Biochemist: The target is a response regulator from Flavobacterium, possibly just one domain of it: MQKKILLVDDDKDDRDFFIDAVGAVSDAIAITALESGITLLQDLDNGKIPMPDLIVLDINIPQFDGWMCLSELKKSLLYQHLPVIMYSTSSSLLTADKAKDAGAVCFFSKPFNYKEYKEIIKELYQHLEQGNLDELPKNSKYFF

The starting design is a 70-residue minibinder: MSIAERYRRKREETAARNEVRYEEAMKKYGPRLRAMGFSPEDIDDIGRAMAGDLSPTEEEELVARVARRR

In silico complex, binder last:
Amino acid sequence: MQKKILLVDDDKDDRDFFIDAVGAVSDAIAITALESGITLLQDLDNGKIPMPDLIVLDINIPQFDGWMCLSELKKSLLYQHLPVIMYSTSSSLLTADKAKDAGAVCFFSKPFNYKEYKEIIKELYQHLEQGNLDELPKNSKYFF
Amino acid sequence: MSIAERYRRKREETAARNEVRYEEAMKKYGPRLRAMGFSPEDIDDIGRAMAGDLSPTEEEELVARVARRR
Repeated sequence: MQKKILLVDDDKDDRDFFIDAVGAVSDAIAITALESGITLLQDLDNGKIPMPDLIVLDINIPQFDGWMCLSELKKSLLYQHLPVIMYSTSSSLLTADKAKDAGAVCFFSKPFNYKEYKEIIKELYQHLEQGNLDELPKNSKYFF
Repeated sequence: MSIAERYRRKREETAARNEVRYEEAMKKYGPRLRAMGFSPEDIDDIGRAMAGDLSPTEEEELVARVARRR
């Protein structure tokens, strides 16, 4: 069945890079890309966006950031089961620990080169297809 | 321009912008923070936050942590 990814990232270039990298791995992934998570739960409730199989959530979004969005998702009895992977341009092991404690599946840093970015997206896709996203930190040097 | 070049440029532009913001924050606030008794380590952490490396939530948490130490 077609997998559906919801990307939340305020940066248009980063949304384009994600879409391109997924397209290089699979033609069969449906991507919905949002600039903000502030209305995400409402949009899911009223069917404005399709129910995703995975949410990829940028941490550093102005005003309503990725941490706030993750918190709202995990408070919801309807959506708390949706897997969330967090990512950002800068991070530490403290950020990865915080993401895990907040209920995210795992975390990755946006790498400096696009070749590594595509490798990360390929690993993410493979685990999404296999239904074992929670094993990414065990199987990849990029995910924590 | 290829997508790989656009990607690298995007990452470089972000890093350069953050460095400029850090330098501006240190110039503007560094002397005042030092006069208030903040350690060089705390001042550096505050400067990195002002450079935009932290989200709003992370900035709030940093401010609270620094306030507890004062």

How does it sit?

Structural biologist: All structures and binding effects here are computed predictions, not experimental measurements. The binder's first helix lays Ile3 and Tyr7 against a patch around target Phe17 and Tyr114, while its Arg6, Lys10 and Arg11 form salt bridges to an acidic cluster of target Asp11, Asp13 and Asp14. The start of its third helix and the preceding loop meet target Asp65 and Trp67.

Biochemist: Round 1 makes the binder replacements I3M, K10E, A15L and P56D. What happens?

Structural biologist: Ile3 rests against target Phe17, Asp20 and Tyr114, and Lys10 pairs with target Asp11 and Asp13. Ala15 grazes target Phe112, and Pro56 meets target Gln63 and Asp65. The modelled interface deteriorates sharply, leaving no reliable placement for the binder. Glutamate facing aspartates probably causes repulsion, though the other replacements may contribute.

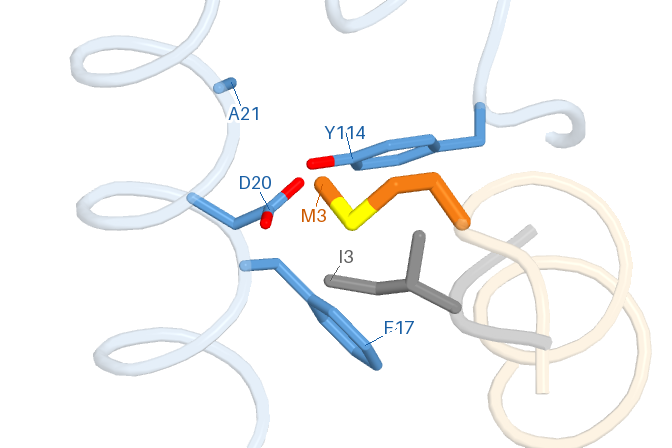
I3M is overlaid on the earlier pose near target Phe17, Asp20 and Tyr114, with the old side chain gray, the new one orange and target residues blue. Each close-up shows one of several predicted models, with close polar atoms joined by dashes; a bond that most other predictions lack is treated as absent in the text.

Biochemist: And K10P alone, in round 2?

Structural biologist: Besides its salt bridges, Lys10 leans on target Phe17. Again the modelled interface deteriorates severely, and the pose is uncertain. Proline removes the positive charge and tends to break helices, so either effect could be responsible.

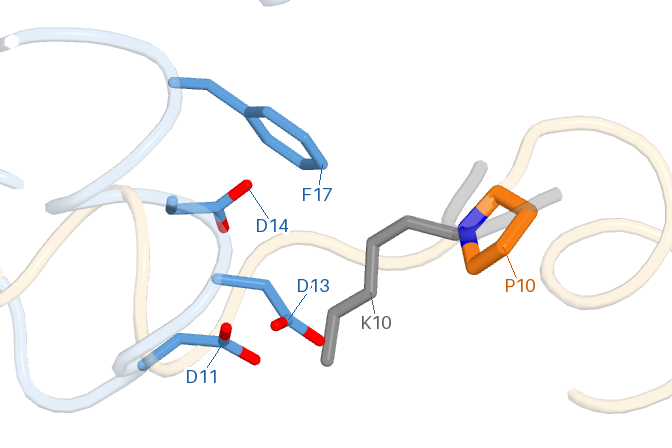
K10P is overlaid on the earlier pose beside target Asp11, Asp13, Asp14 and Phe17.

Biochemist: What does R8Q do in round 3?

Structural biologist: Arg8, in the first helix, only brushes target Phe112. The modelled interface is essentially unchanged, so the replacement is not kept. Glutamine sits more fully against that ring, apparently to little benefit.

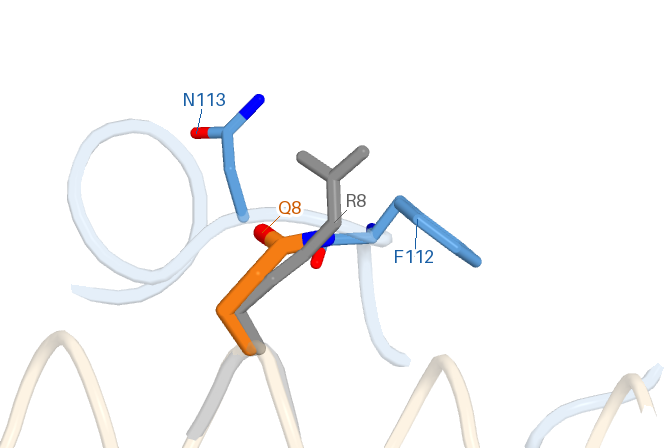
R8Q is shown with target Phe112 and Asn113.

Biochemist: Round 4 combines R6K, K10Y, D53Q and E61N.

Structural biologist: Arg6 and Lys10 both contact target Asp13 and Phe17, loop residue Asp53 skims target Asn60, and Glu61 pairs with target Lys98. There is a large deterioration in the modelled interface, with no dependable pose. Losing the charge at position 10 is a plausible cause, but it is not isolated.

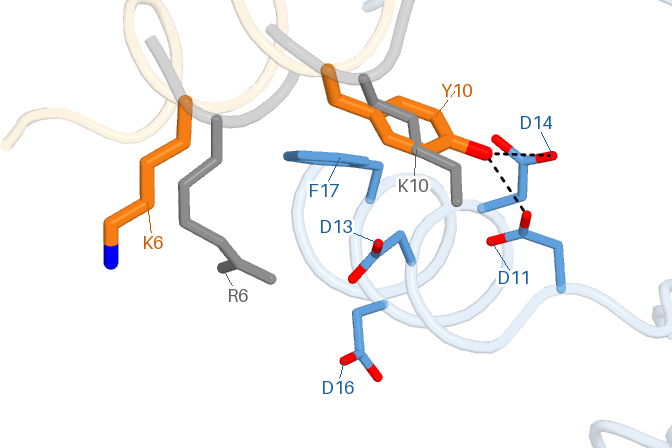
K10Y and R6K appear near target Asp11, Asp13 and Phe17.

Biochemist: How about Y7K in round 5?

Structural biologist: Tyr7 nestles among target Phe17, Pro111, Phe112, Asn113, Tyr114 and Tyr117, and hydrogen-bonds to the Pro111 backbone. With lysine, the modelled interface deteriorates drastically. The binder cannot be placed with confidence, probably because a flexible, charged chain is a poor substitute for a ring in this largely aromatic pocket.

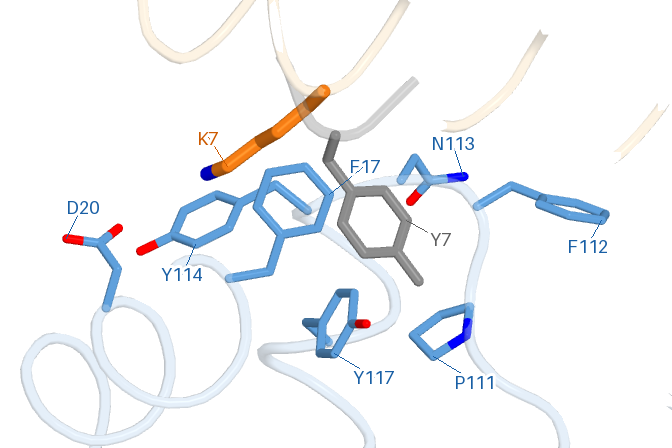
Y7K is shown among target Phe17, Pro111, Phe112, Tyr114 and Tyr117.

Biochemist: Round 6 pairs R6Y with E12Q.

Structural biologist: Arg6 bridges to target Asp13 and touches Phe17, while binder Glu12 lies against target Phe112. The modelled interface deteriorates greatly, and no trustworthy pose emerges. Tyrosine may fit poorly beside the acidic cluster, but its effect cannot be separated from that of E12Q.

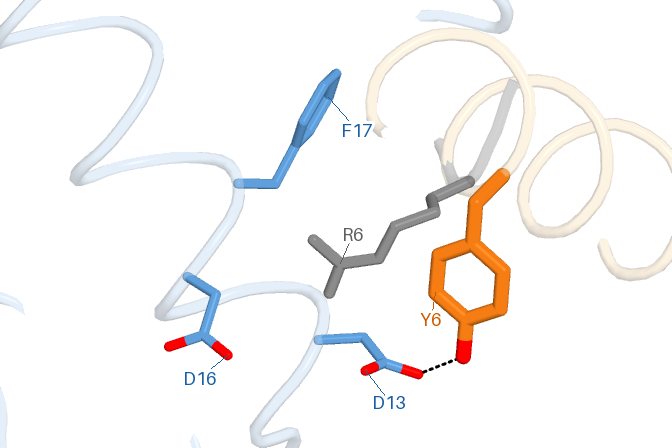
R6Y appears beside target Asp13, Asp16 and Phe17.

Biochemist: What about Y7F, K10I, S55D and E61D in round 7?

Structural biologist: Tyr7 fills the aromatic pocket, Lys10 faces the acidic cluster, Ser55 hydrogen-bonds to target Asp65, and Glu61 pairs with target Lys98. The modelled interface deteriorates. The new Phe7 and Ile10 preserve the packing but lose the hydrogen bond and salt bridges, and neither new aspartate holds a steady contact. The binder shifts toward target Thr89 and Ser92 and away from Asp65. The lost polar interactions probably outweigh the gains.

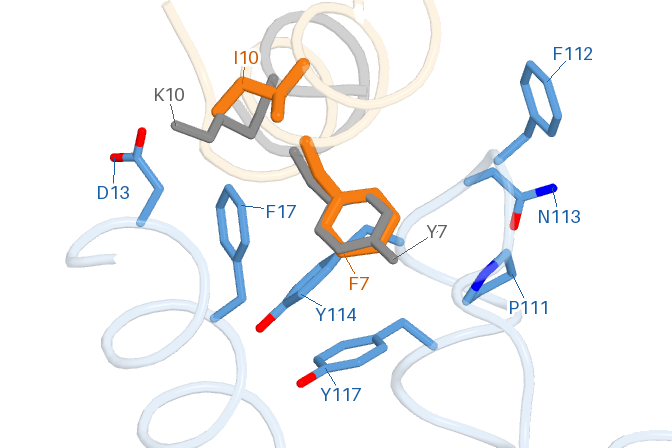
Y7F and K10I are shown with target Asp13, Phe17, Pro111 and Tyr114.

Biochemist: Round 8 brings Y7E, E12R, L54R and E61L.

Structural biologist: Along with Tyr7 in its pocket, this affects Glu12 on target Phe112, Leu54 at the fringe of target Asn60, and Glu61 opposite target Lys98. The modelled interface deteriorates steeply, and the placement is unresolved. A charge in the aromatic pocket is again a likely culprit.

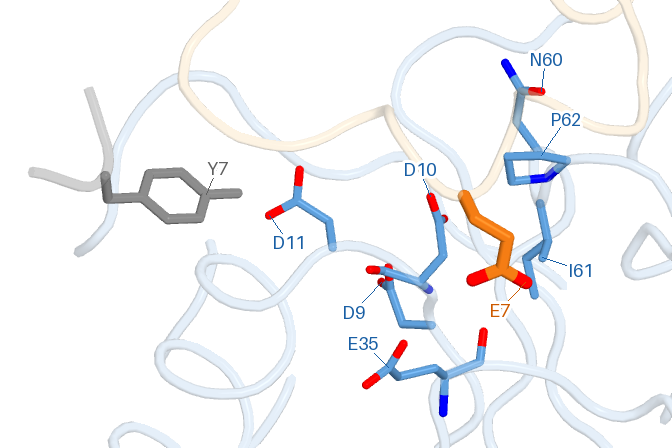
Y7E is overlaid on the earlier pose, with target Asp9, Asp10, Asp11 and Asn60 among the residues drawn.

Biochemist: And K10F with E61L, in round 9?

Structural biologist: Both original residues make salt bridges, Lys10 to target Asp11 and Asp13, and Glu61 to target Lys98. Here the modelled interface deteriorates, though less than in the previous round. No pose is reliable, but neither hydrophobic side chain can pair with a charge, which may explain the decline.

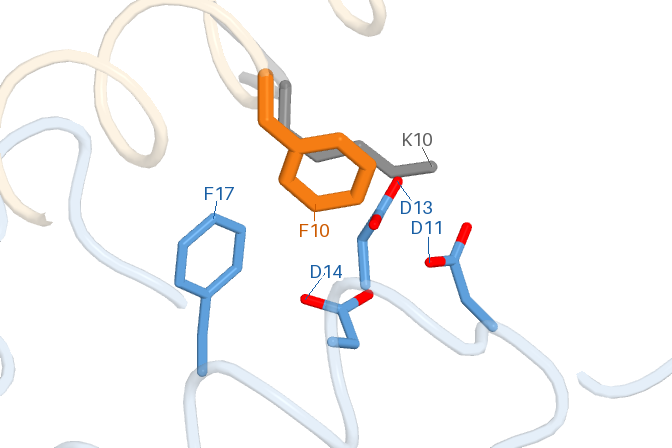
K10F appears near target Asp11, Asp13, Asp14 and Phe17.

Biochemist: Round 10 tries R6L, K10A, R11Y and G52A.

Structural biologist: Arg6, Lys10 and Arg11 engage the acidic cluster, whereas Gly52, in the second helix, has no consistent partner. The result is a severe deterioration of the modelled interface. The binder finds no clear position, plausibly because the charges complementing that cluster are gone.

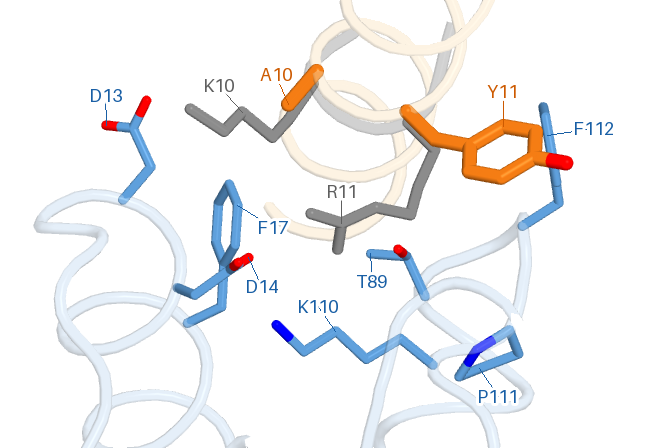
R11Y and K10A are overlaid on the earlier pose near target Asp13, Asp14, Lys110 and Phe112.

Biochemist: What comes of R11A and G52H in round 11?

Structural biologist: Arg11 pairs with target Asp14 and touches Phe112, but also lies near the target's positive Lys110. Gly52 has no stable contact. The modelled interface holds about level. Ala11 still touches target Phe112, His52 hydrogen-bonds to target Asn60, and the binder shifts toward target Thr89 and Ser92. Either the arginine's salt bridge is dispensable or the new contacts compensate.

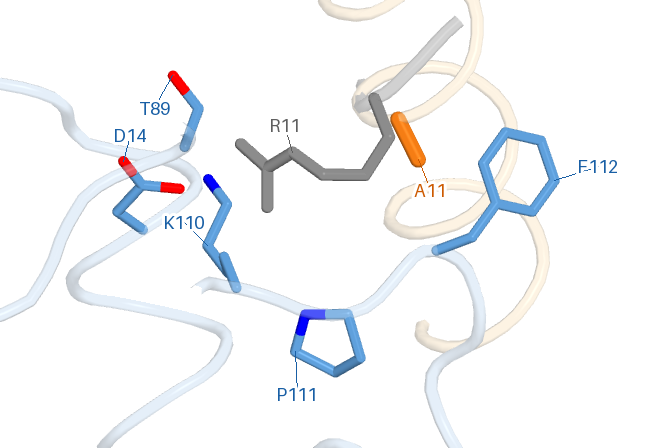
R11A is shown with target Asp14, Lys110 and Phe112.

Biochemist: Round 12 is I3F with Y7F.

Structural biologist: Ile3 and Tyr7 share target Phe17 and Tyr114. This pair makes the modelled interface deteriorate. Phe3 additionally reaches target Asp16, while Phe7 keeps its neighbours but cannot hydrogen-bond to target Pro111, and binder Ala4 loses target Tyr114. Both designs containing Y7F decline, suggesting that the hydroxyl matters, although neither tests it alone.

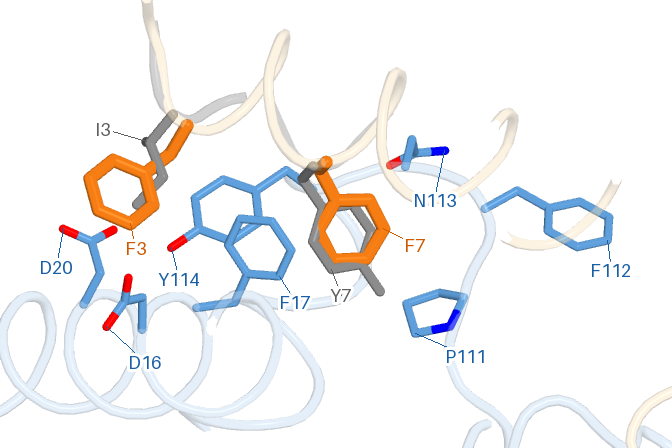
Y7F and I3F appear among target Asp16, Phe17, Pro111 and Tyr114.

Biochemist: And R8Q with E61D, in round 13?

Structural biologist: Arg8 lightly contacts target Phe112, and Glu61 bridges to target Lys98. Little changes in the modelled interface. Gln8 settles against the ring and Asp61 retains the bridge, so the shorter acid seems adequate here.

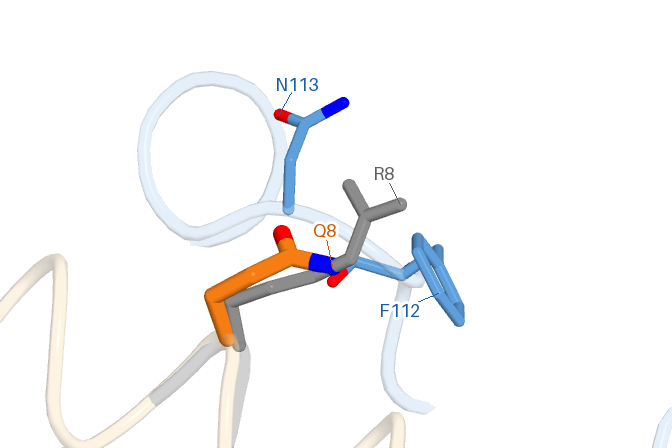
R8Q is drawn beside target Phe112 and Asn113.

Biochemist: What does A4W do in round 14?

Structural biologist: Ala4 sits against target Tyr114. The modelled interface fares about the same, leaving the starting sequence as the best design so far. Tryptophan keeps that contact, and the binder moves toward target Thr89 and Ser92 as its Ser55 releases target Ile59 and Asp65. Those gains and losses may cancel.

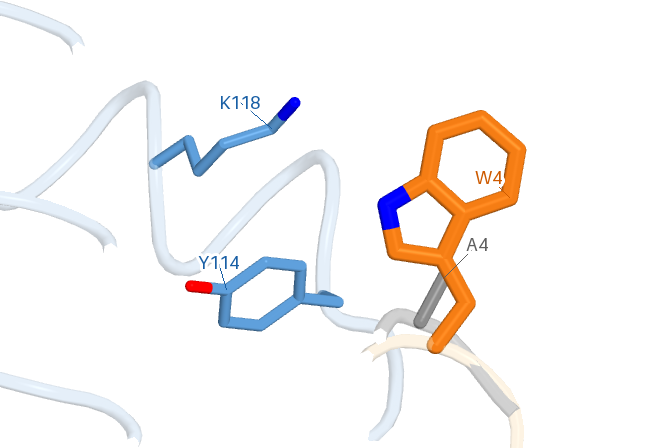
A4W is shown with target Tyr114 and Lys118.

Biochemist: Round 15 makes the single replacement A51E.

Structural biologist: Ala51, in the second helix, has no lasting contact with the target. The modelled interface improves, making this the best design so far. Glu51 itself only grazes target Ser90, but the pose shifts. Binder Thr14 and Asn18 meet target Thr89, binder Asp45 gains a backbone hydrogen bond with target Ser92, and binder Ser55 lets go. A similar shift brings no benefit with A4W, so the contacts do not fully explain the gain.

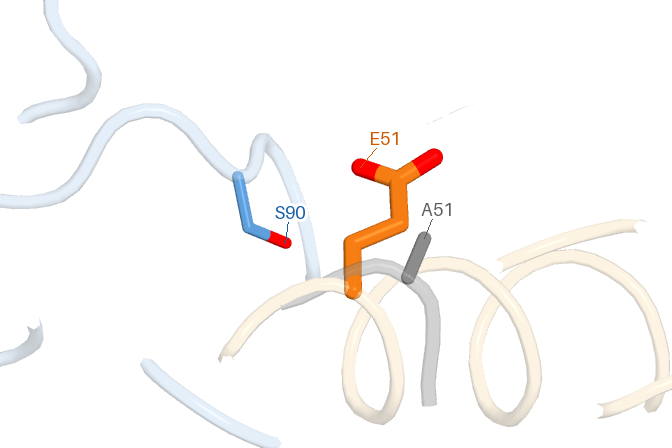
A51E appears near target Ser90, with the old binder overlaid on the new pose.

Biochemist: Starting from that design, round 16 applies D45A, M50A, E51A and V66A.

Structural biologist: Asp45 now hydrogen-bonds to target Ser92 and the backbone of Leu93 and Leu94. Binder Met50 has no steady partner, Glu51 skims target Ser90, and Val66 touches target Leu94. The modelled interface deteriorates, so these are dropped. Ala45 scarcely reaches target Ser92, the other alanines make no stable contact, and binder Arg48 loses its backbone hydrogen bond with target Ser90. Aspartate suits the exposed backbone amides at a helix's start, so its loss probably hurts, but undoing A51E may too.

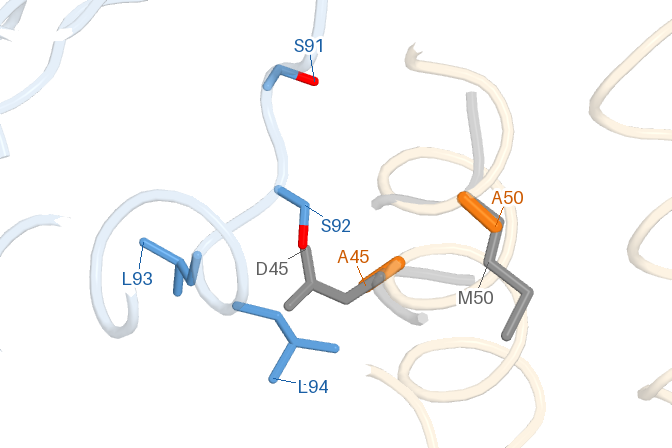
D45A and M50A are shown with target Ser91, Ser92, Leu93 and Leu94.

Biochemist: What about A4D, E58Q, E61D and L62D in round 17?

Structural biologist: Ala4 touches target Tyr114. In the third helix, Glu58 now lies near the like charge of target Asp65, Glu61 has no regular partner, and Leu62 rests on target Leu94. Together the replacements improve the modelled interface, and all are carried forward. Asp4 keeps its contact, Gln58 hydrogen-bonds to target Asp65, Asp61 stays free, and Asp62 pairs with target Lys98 while still touching Leu94. Binder Asp53 also bridges to that lysine, though binder Arg6 loses its salt bridges. Better charge matching is the likely reason, with no single replacement isolated.

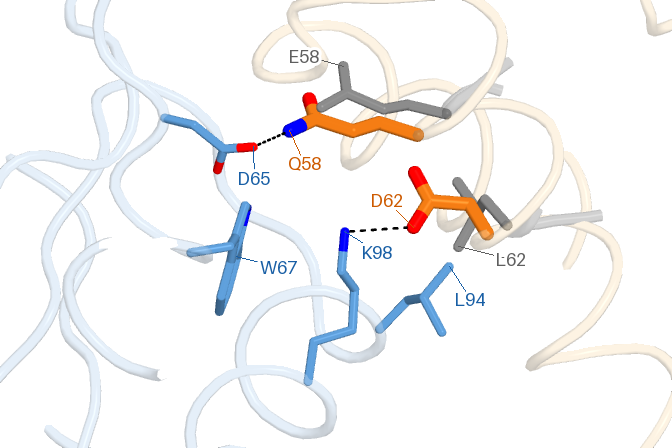
L62D and E58Q appear with target Asp65, Trp67, Leu94 and Lys98.

Biochemist: Round 18 combines R65F and V66A.

Structural biologist: Binder Arg65 lies along target Leu94 and Lys98 and forms salt bridges with target Asp97 and Asp101. Val66 also contacts target Leu94. The modelled interface improves, and both replacements stay. Phe65 covers the same residues without the bridges, and Ala66 still reaches the leucine. Binder Gly52 gains a backbone hydrogen bond with target Asn60, and Leu54 meets target Ile61 and Pro62, while binder Asp53 and Gln58 lose their recent pairings. A flat ring may suit this helix surface, though the smaller alanine could also help the binder settle.

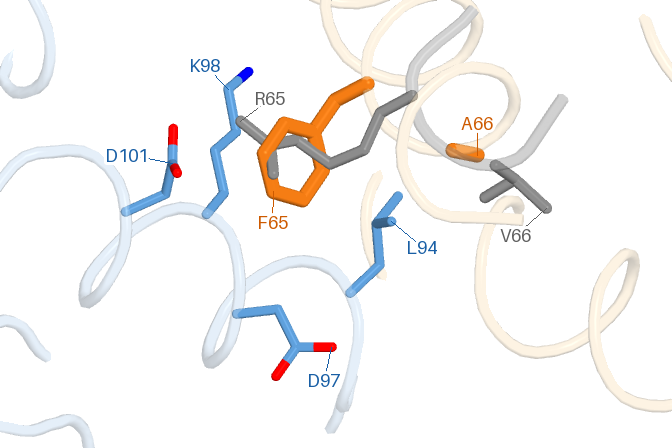
R65F and V66A are shown against target Leu94, Asp97, Lys98 and Asp101.

Biochemist: Which design is best overall?

Structural biologist: The one from round 18, carrying A4D, A51E, E58Q, E61D, L62D, R65F and V66A. Its interface is confidently predicted and greatly improved over the starting model. Its sequence is: MSIDERYRRKREETAARNEVRYEEAMKKYGPRLRAMGFSPEDIDDIGRAMEGDLSPTQEEDDVAFAARRR

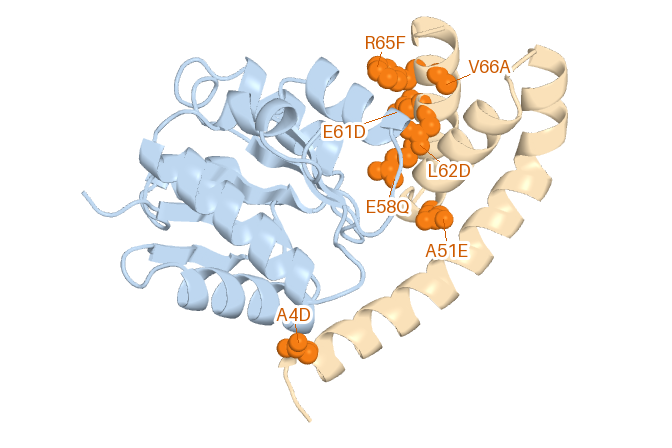
The whole final complex shows the target in pale blue and the binder in pale orange, with side chains that differ from the start as orange spheres.

Biochemist: So what does this target want from a binder?

Structural biologist: On the first helix, the predictions favor tyrosine at position 7, filling the aromatic pocket and bonding to target Pro111, and lysine at 10, facing target Asp11 and Asp13. Keeping binder Ile3 and Arg6 against target Phe17 looks prudent, while positions 4 and 8 seem tolerant.

On the second helix, they favor glutamate at 51 and probably aspartate at 45, beside target Ser90 through Leu94. On the third, they favor an acid at 62 near target Lys98, a neutral polar residue at 58, and an aromatic ring at 65 with a small neighbour over target Leu94, though these preferences come from combined replacements.

They argue against putting a charge at position 7 or removing its hydroxyl, and against giving up the positive charge at position 10.